The binder covered a mostly helical face of a Sel1 repeat family protein from Thalassiosira oceanica. This surface combined aromatic and aliphatic patches with a polar stretch between them.

Target sequence: MAKAFRHFEEAAMSGHVPARYKLGYMECEAGNYDLALQHWMIAAKMGEENSLNLVKSLFVAGLATKADYAAALRGYQSAIEEMSSPDRDKAENIGS

Starting antibody Fv: VH: EVKLQESGPSLVKPSQTLSLTCSVTGDPMKAILLSWIRQFPGNRLEYMGFVFGKRFPYYNPSLKSRISITRDTSKNQYYLDLNSVTTEDTAVYYCANNDEKYWGQGTTVTVSS VL: DIELTQSPATLSVTPGNSVSISCRASQSLESEFGIQLLFWYQQKSHESPRLLIKYASQLESGIPSRFSGSGSGTDFTLSINSVETEDLAVYFCQQITPRSVTFGGGTKLEIK

Predicted structure:
């Protein structure tokens, strides 16, 4: 079932994409900006746009490195591309 | 989702401090980083800065000696203080959320004797 | 600081015709993987700016499909196909870099 969130099961049980976004918020409020960044990078790599925008803002502020933002962008873009691809073209079993 | 509203005085005298408030209602996670942007007569936009969390401000270098942006999480409010204003600080002042999708309606501030 | 130069400063157009607005950056706005750190905003009279286009070409949710963006590196274009009277506004490009967020000077679109 797609609403079992496209099998983000480990993320859902331990903090699926919306929970990752909220964990970053909670860490940010506690002043733990490195942890907030880590949570938001994970959520961005799963295709969560709000988290990507927060990583962008941390990059503007100098709190995230170019490498951090590049990793988040790469993961976000890959996740968006996968959502537009047929399932049979997933990397794990496409012949070549 | 989130609503932003600027408030503060519409008239400030030269050399005084301009103090504005941005009130946030709705999802506070949509405004965890809040920016201030101003628009001069003639439409030019200037990004003033933001605050991230409680203590991580970014300030436009052209303003950094005069600007302070702060947050009160218990009130869901953000504050802009701009010291030593001149008539060149006359503008419409906006607050905007993390991704600049949600903007307040703006508040006009005139700096005049 | 990266300077953004918009042209033209003013456009007049008859509804139904198409227009293009240029934004030229003093330095490349390309990040890794070809993502362009360029954004477009619309501001109607007596309103706050509204985000139209992200990353040079990604249409923001809720924006009519007659708006589109293109370009890379230093040269970017906002296009409006079949302009409608409600498109009367000033259009701004914006860039981000570490410790620098700047806007273009704006392009005023007038409807005739």
């Amino acid at each position: 079932m797609a609403k079992a969130f496209r099998h983000f099961e480990e993320a859902a049980m331990s903090g699926h994409v919306p929970a990752r976004y909220k964990l970053g918020y909670m860490e940010c409020e506690a002043g733990n900006y490195d942890l907030a960044l880590q949570h938001w990078m994970i959520a961005a790599k799963m295709g969560e746009e709000n988290s990507l925008n927060l990583v962008k803002s941390l990059f503007v502020a100098g709190l995230a490195t170019k490498a951090d933002y590049a990793a988040a962008l790469r993961g976000y873009q890959s996740a968006i591309e996968e959502m537009s691809s047929p399932d049979r073209d997933k990397a794990e079993n496409i012949g070549s | 989702e989130v609503k932003l509203q600027e408030s503060g005085p519409s008239l400030v005298k030269p050399s005084q401090t301009l103090s504005l408030t941005c009130s946030v209602t709705g999802d506070p996670m949509k405004a965890i980083l809040l920016s201030w942007i101003r628009q001069f007569p003639g439409n030019r936009l200037e990004y003033m800065g933001f605050v991230f969390g409680k203590r991580f401000p970014y300030y436009n270098p052209s303003l950094k000696s005069r600007i302070s942006i702060t947050r009160d999480t218990s009130k869901n409010q953000y504050y802009l203080d701009l010291n030593s204003v001149t008539t060149e600080d006359t503008a419409v002042y906006y607050c905007a959320n993390n991704d600049e999708k949600y903007w307040g309606q703006g508040t006009t501030v005139t700096v005049s004797s | 600081d990266i300077e953004l130069t918009q042209s033209p400063a003013t456009l007049s157009v008859t509804p139904g015709n198409s227009v293009s607005i240029s934004c030229r950056a003093s330095q490349s706005l390309e990040s890794e993987f070809g993502i362009q750190l360029l954004f477009w905003y619309q501001q109607k009279s007596h309103e706050s700016p509204r985000l139209l286009i992200k990353y040079a070409s990604q249409l923001e949710s809720g924006i009519p499909s007659r708006f589109s963006g293109s370009g890379s590196g230093t040269d970017f274009t906002l296009s409006i196909n079949s302009v409608e009277t409600e498109d009367l506004a000033v259009y701004f490009c914006q860039q981000i870099t570490p410790r620098s967020v700047t806007f273009g000077g704006g392009t005023k679109l007038e409807i005739k």

All structures and binding effects came from computation, not measurement. Numbering runs sequentially along each chain; binder residues are marked HC (heavy chain) or LC (light chain), and unmarked residues are the target's.

Initially, HC loops lay over Tyr21, Tyr25, Tyr33 and Trp40, while LC loops covered Phe59, Val60 and the helix bearing Tyr69. Each round modified the baseline, the best design so far.

## Round 1

HC isoleucine 32 to valine, LC isoleucine 35 to glycine and LC leucine 37 to arginine were combined. Predicted affinity fell sharply.

These CDR1 residues had rested against Tyr25 and Leu54, Leu73 and Gln77, and Tyr69, respectively. The variant could not be placed reliably. Lost LC packing or a charge in a hydrophobic site might explain this.

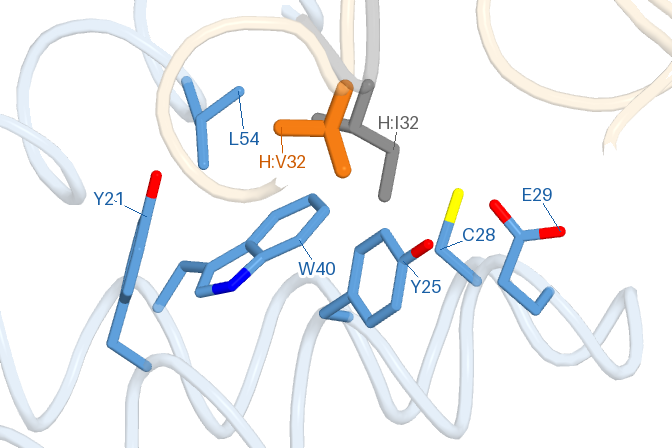
HC isoleucine 32 to valine, overlaid on the earlier pose near Tyr25 and Leu54, with the old side chain gray, the new orange and target residues blue. Dashes in these pictures mark polar contacts in a single prediction; the text goes by what most predictions agree on, which may be fewer bonds.

## Round 2

With HC phenylalanine 52 to methionine, HC aspartate 99 to lysine and LC tyrosine 55 to phenylalanine, the design was far inferior by the score.

HC Phe52 had contacted Cys28, Tyr33, Trp40 and Leu58, HC Asp99 had met Asn53, and LC Tyr55 had grazed Leu52 and Tyr69. No dependable pose emerged, so the charge reversal in CDR-H3 was only one suspect.

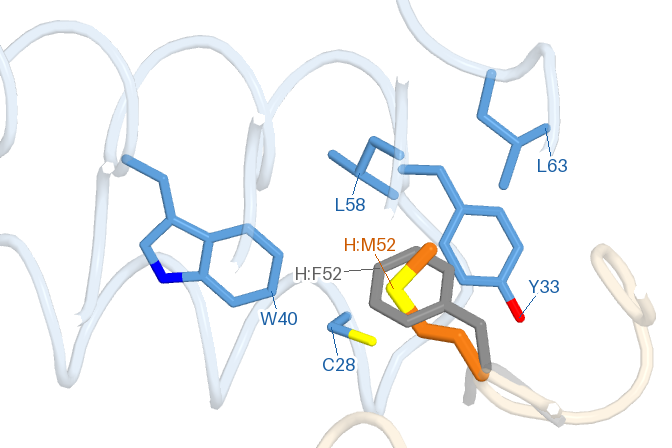
HC phenylalanine 52 to methionine, overlaid on the earlier pose by Cys28, Tyr33 and Trp40.

## Round 3

HC proline 28 to lysine, HC lysine 54 to phenylalanine and LC arginine 99 to serine together lowered predicted affinity greatly.

The HC residues had made little contact, and LC Arg99 had bonded to Val60 through backbone atoms, which serine shares. The old contacts did not explain why the pose became uncertain.

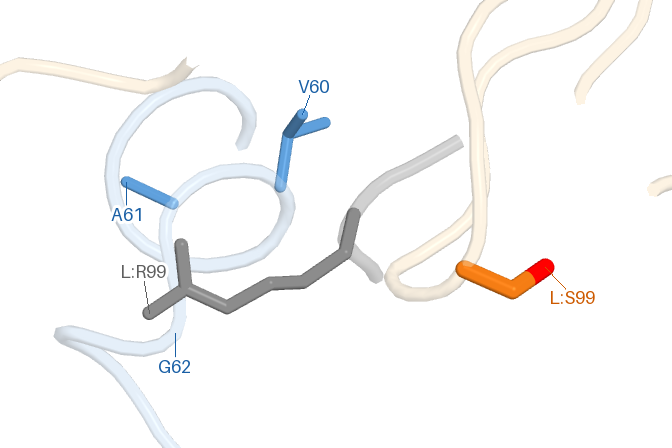
LC arginine 99 to serine, overlaid on the earlier pose beside Val60 and Ala61.

## Round 4

HC leucine 33 to serine, alone, was superior by the score and became the baseline.

This CDR-H1 leucine had pressed against Ser57, which the serine only brushed. Meanwhile HC Phe50 reached Val60, HC Phe52 reached Ser57, and HC Asp99 hydrogen-bonded to Asn53. Removing bulk opposite a small polar residue probably let the neighbors settle closer.

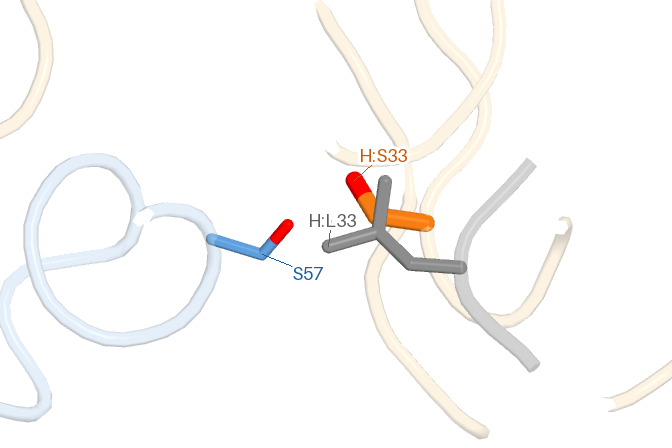
HC leucine 33 to serine, opposite Ser57.

## Round 5

After HC serine 33 to glycine, LC serine 31 to aspartate and LC tyrosine 55 to leucine, predicted affinity fell.

HC Gly33 lost touch with Ser57, while LC Asp31 still met Lys66. In CDR-L2, LC Leu55 retained Leu73 but gave up the tyrosine's hydrogen bond and packing with Tyr69, a plausible cost. Contacts with Tyr33, Ala67 and Ala71 also lapsed elsewhere.

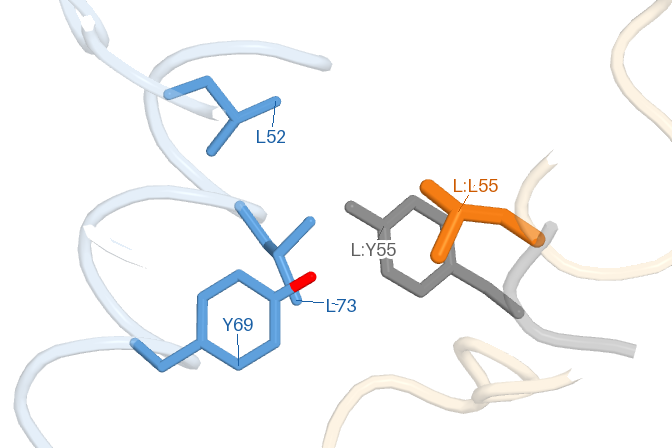
LC tyrosine 55 to leucine, near Tyr69 and Leu73.

## Round 6

The single change LC isoleucine 96 to tyrosine was inferior by the score.

In CDR-L3, isoleucine had fitted against Lys56, Phe59 and Val60; tyrosine kept only Val60. The backbone bond from LC Arg99 to Val60 vanished, as did CDR-L1 packing on Lys66 and Ala67. The ring seemed too large for this site.

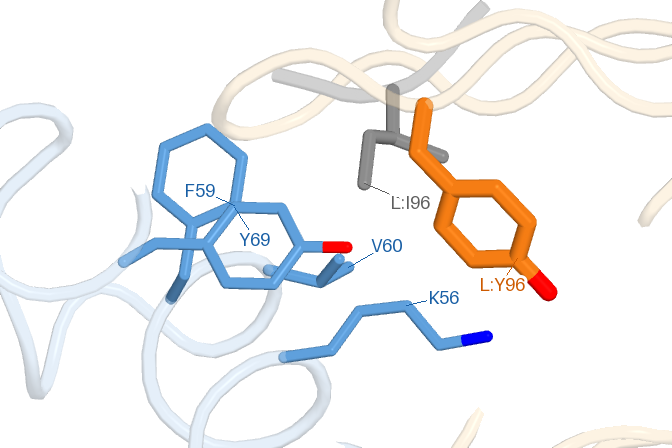
LC isoleucine 96 to tyrosine, among Lys56, Phe59 and Val60.

## Round 7

HC asparagine 98 to serine, LC proline 98 to tyrosine and LC arginine 99 to isoleucine brought a steep fall in predicted affinity.

HC Asn98 had engaged Leu54 and Ser57, LC Pro98 had lain on Phe59, and LC Arg99 had bonded to Val60 and Ala61. The variant had no convincing pose. Replacing the rigid proline may have reshaped CDR-L3, though this was not isolated.

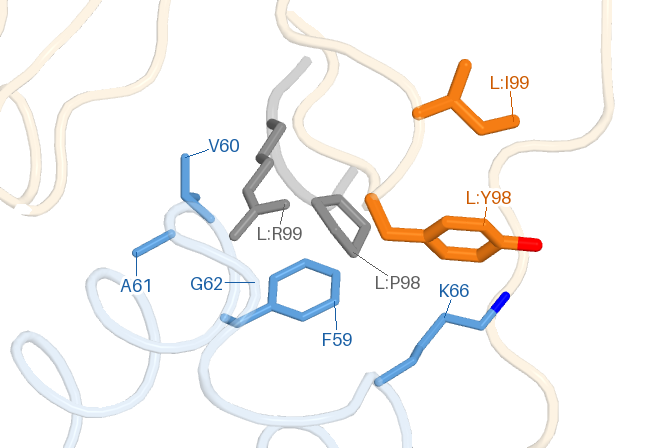
LC proline 98 to tyrosine and arginine 99 to isoleucine, overlaid on the earlier pose near Phe59 and Val60.

## Round 8

A variant carrying HC aspartate 27 to tyrosine, HC lysine 30 to histidine and LC tyrosine 55 to aspartate was inferior by the score.

Both HC positions stayed marginal. LC Asp55 kept Leu73 and found a hydrogen bond to Gln77, but lost Tyr69. As in round 5, this suggested that the aromatic, hydrogen-bonded pairing with Tyr69 mattered.

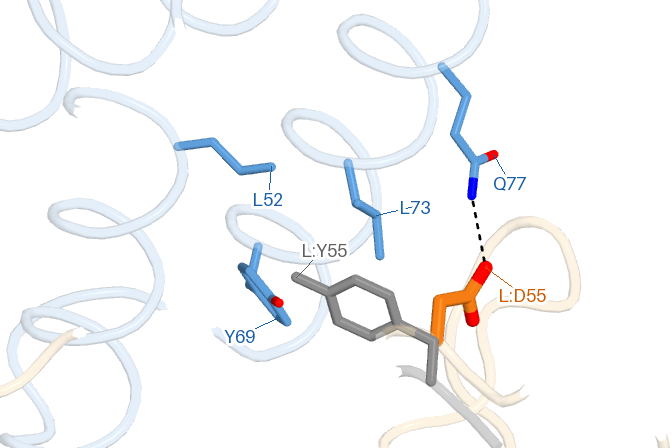
LC tyrosine 55 to aspartate, near Tyr69, Leu73 and Gln77.

## Round 9

With HC isoleucine 32 to glycine, HC phenylalanine 52 to leucine and LC arginine 99 to glycine, predicted affinity rose. All three were carried forward.

HC Gly32 shed packing on Tyr25 and Trp40 and only skimmed Leu54. HC Leu52 held Cys28 and picked up Trp40, releasing Tyr33, Ser57, Leu58 and Leu63. LC Gly99 lost the bond to Ala61 but preserved the backbone bond to Val60. HC Ser33 now hydrogen-bonded to Ser57, and HC Phe50 packed there too. Smaller side chains may jointly have allowed a closer fit.

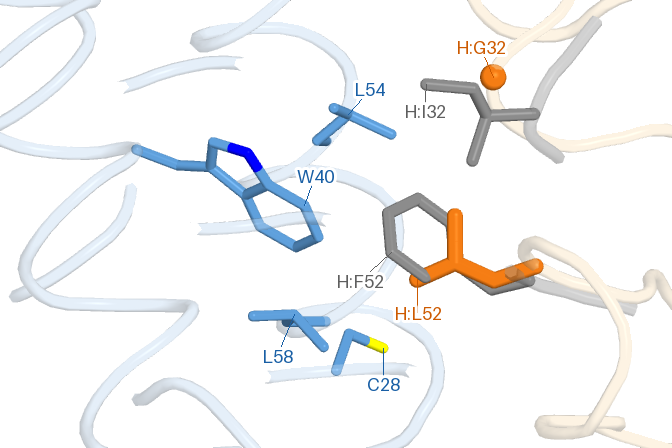
HC phenylalanine 52 to leucine and isoleucine 32 to glycine near Cys28, Trp40 and Leu54, with the old binder overlaid on the new pose.

## Round 10

HC phenylalanine 50 to asparagine, HC phenylalanine 56 to leucine and LC glutamate 32 to asparagine proved much inferior by the score.

HC Phe50 had covered Ser57 and Val60, HC Phe56 had covered Tyr33, Ala61 and Leu63, and LC Glu32 had met Ala67. The binder's placement became unreliable, perhaps because a polar amide could not replace the ring against Val60.

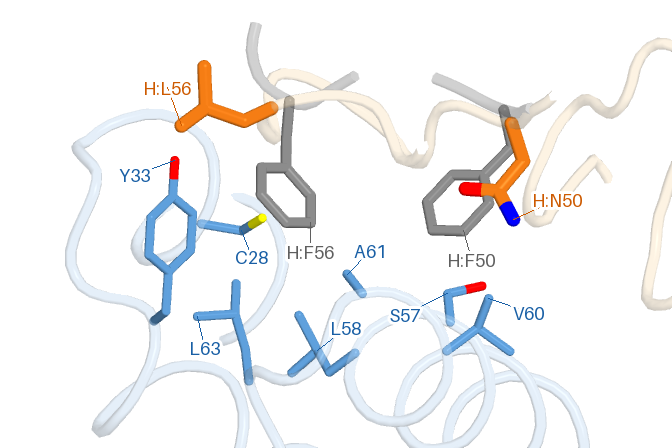
HC phenylalanine 56 to leucine and phenylalanine 50 to asparagine, overlaid on the earlier pose near Tyr33, Val60 and Leu63.

## Round 11

HC alanine 31 to serine, HC phenylalanine 56 to leucine and HC aspartate 99 to asparagine raised predicted affinity, giving a new baseline.

HC Ser31 made no lasting contact. HC Leu56 kept Tyr33 and Leu63 without Ala61, so it was unlikely to have caused round 10's fall alone. HC Asn99 still met Asn53, while HC Asn98 gained hydrogen bonds to the Asn53 backbone and, through its own backbone, to Lys56. A neutral CDR-H3 tip may have suited this polar stretch, though no change was tested separately.

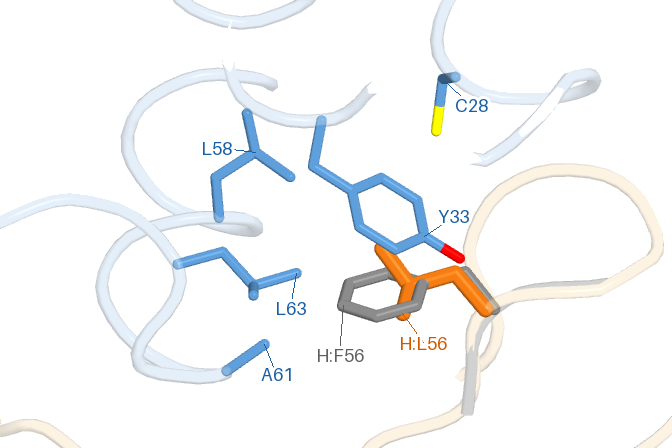
HC phenylalanine 56 to leucine, beside Tyr33 and Leu63.

## Round 12

LC threonine 97 to serine left predicted affinity about level and was not kept.

Both residues merely skirted Phe59 and Val60, so the missing methyl apparently mattered little.

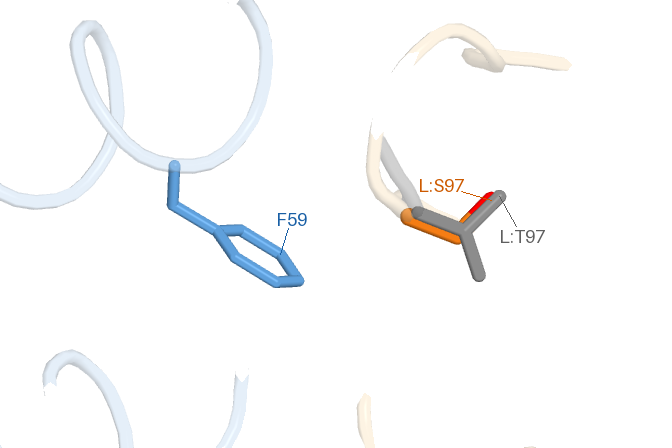
LC threonine 97 to serine, near Phe59.

## Round 13

LC phenylalanine 33 to tyrosine was comparable by the score, and the baseline stood.

Either ring lay across Ala70, Ala71 and Arg74, and the hydroxyl added no bond. Elsewhere, HC Met29 slipped off Tyr21.

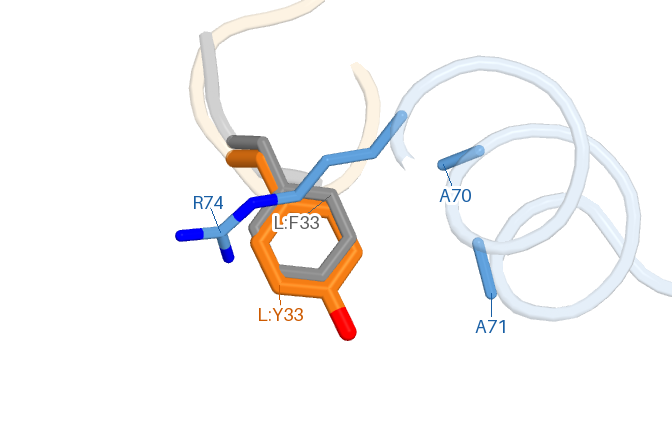
LC phenylalanine 33 to tyrosine, over Ala70, Ala71 and Arg74.

## Round 14

Following HC glycine 32 to arginine, HC arginine 55 to glycine and LC valine 101 to leucine, predicted affinity fell heavily.

The HC residues had been just within reach of Leu54 and Glu29, respectively, and LC Val101 had sat against Val60. No trustworthy pose remained; crowding near Leu54 or Val60 was a possible cause.

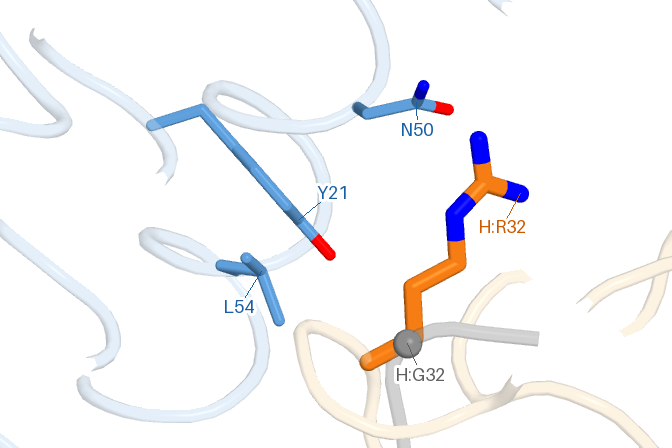
HC glycine 32 to arginine, overlaid on the earlier pose near Tyr21, Asn50 and Leu54.

## Round 15

HC asparagine 99 to glutamine, LC glutamate 30 to tryptophan and LC isoleucine 96 to aspartate were far inferior by the score.

The pose shifted. HC Gln99 traded Asn53 for a hydrogen bond to Lys56, and HC Asn98 also left Asn53. LC Trp30 exchanged a backbone bond to Lys66 for packing on Lys66, Tyr69, Ala70 and Leu73. LC Asp96 formed a salt bridge with Lys56 but abandoned Phe59 and Tyr69. The new contacts apparently could not offset those displaced.

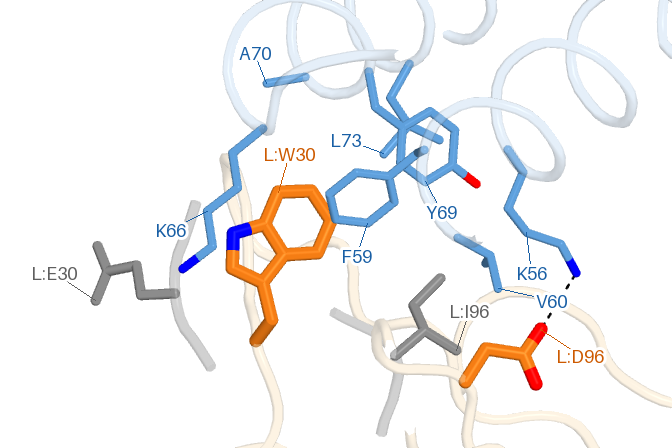
LC isoleucine 96 to aspartate and glutamate 30 to tryptophan, near Lys56, Phe59 and Tyr69.

## Overall design

The round 11 design was best, far superior to the start by the score, with a confidently modelled interface. It retained the changes from rounds 4, 9 and 11.

Final sequence: VH: EVKLQESGPSLVKPSQTLSLTCSVTGDPMKSGSLSWIRQFPGNRLEYMGFVLGKRLPYYNPSLKSRISITRDTSKNQYYLDLNSVTTEDTAVYYCANNNEKYWGQGTTVTVSS VL: DIELTQSPATLSVTPGNSVSISCRASQSLESEFGIQLLFWYQQKSHESPRLLIKYASQLESGIPSRFSGSGSGTDFTLSINSVETEDLAVYFCQQITPGSVTFGGGTKLEIK

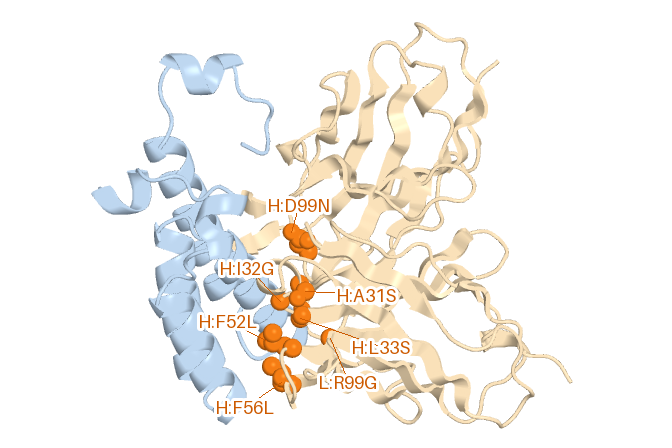
The final complex, with the target pale blue, the binder pale orange and changed side chains as orange spheres.

The predictions favored hydrophobic cover for Phe59 and Val60, supplied by HC Phe50 and LC Ile96, Pro98 and Val101, alongside the backbone bond from LC Gly99. Tyr69 was best served by LC Tyr55, and the patch at Ala70 accepted either phenylalanine or tyrosine at LC 33. Leucines at HC 52 and 56 sufficed around Cys28, Trp40, Tyr33 and Leu63. The polar stretch suited serine at HC 33 opposite Ser57 and asparagines at HC 98 and 99 beside Asn53.

The predictions argued against a large ring at LC 96 and, less certainly because changes came together, against charge there, losing LC Tyr55, a polar residue at HC 50, or a long charged side chain at HC 32.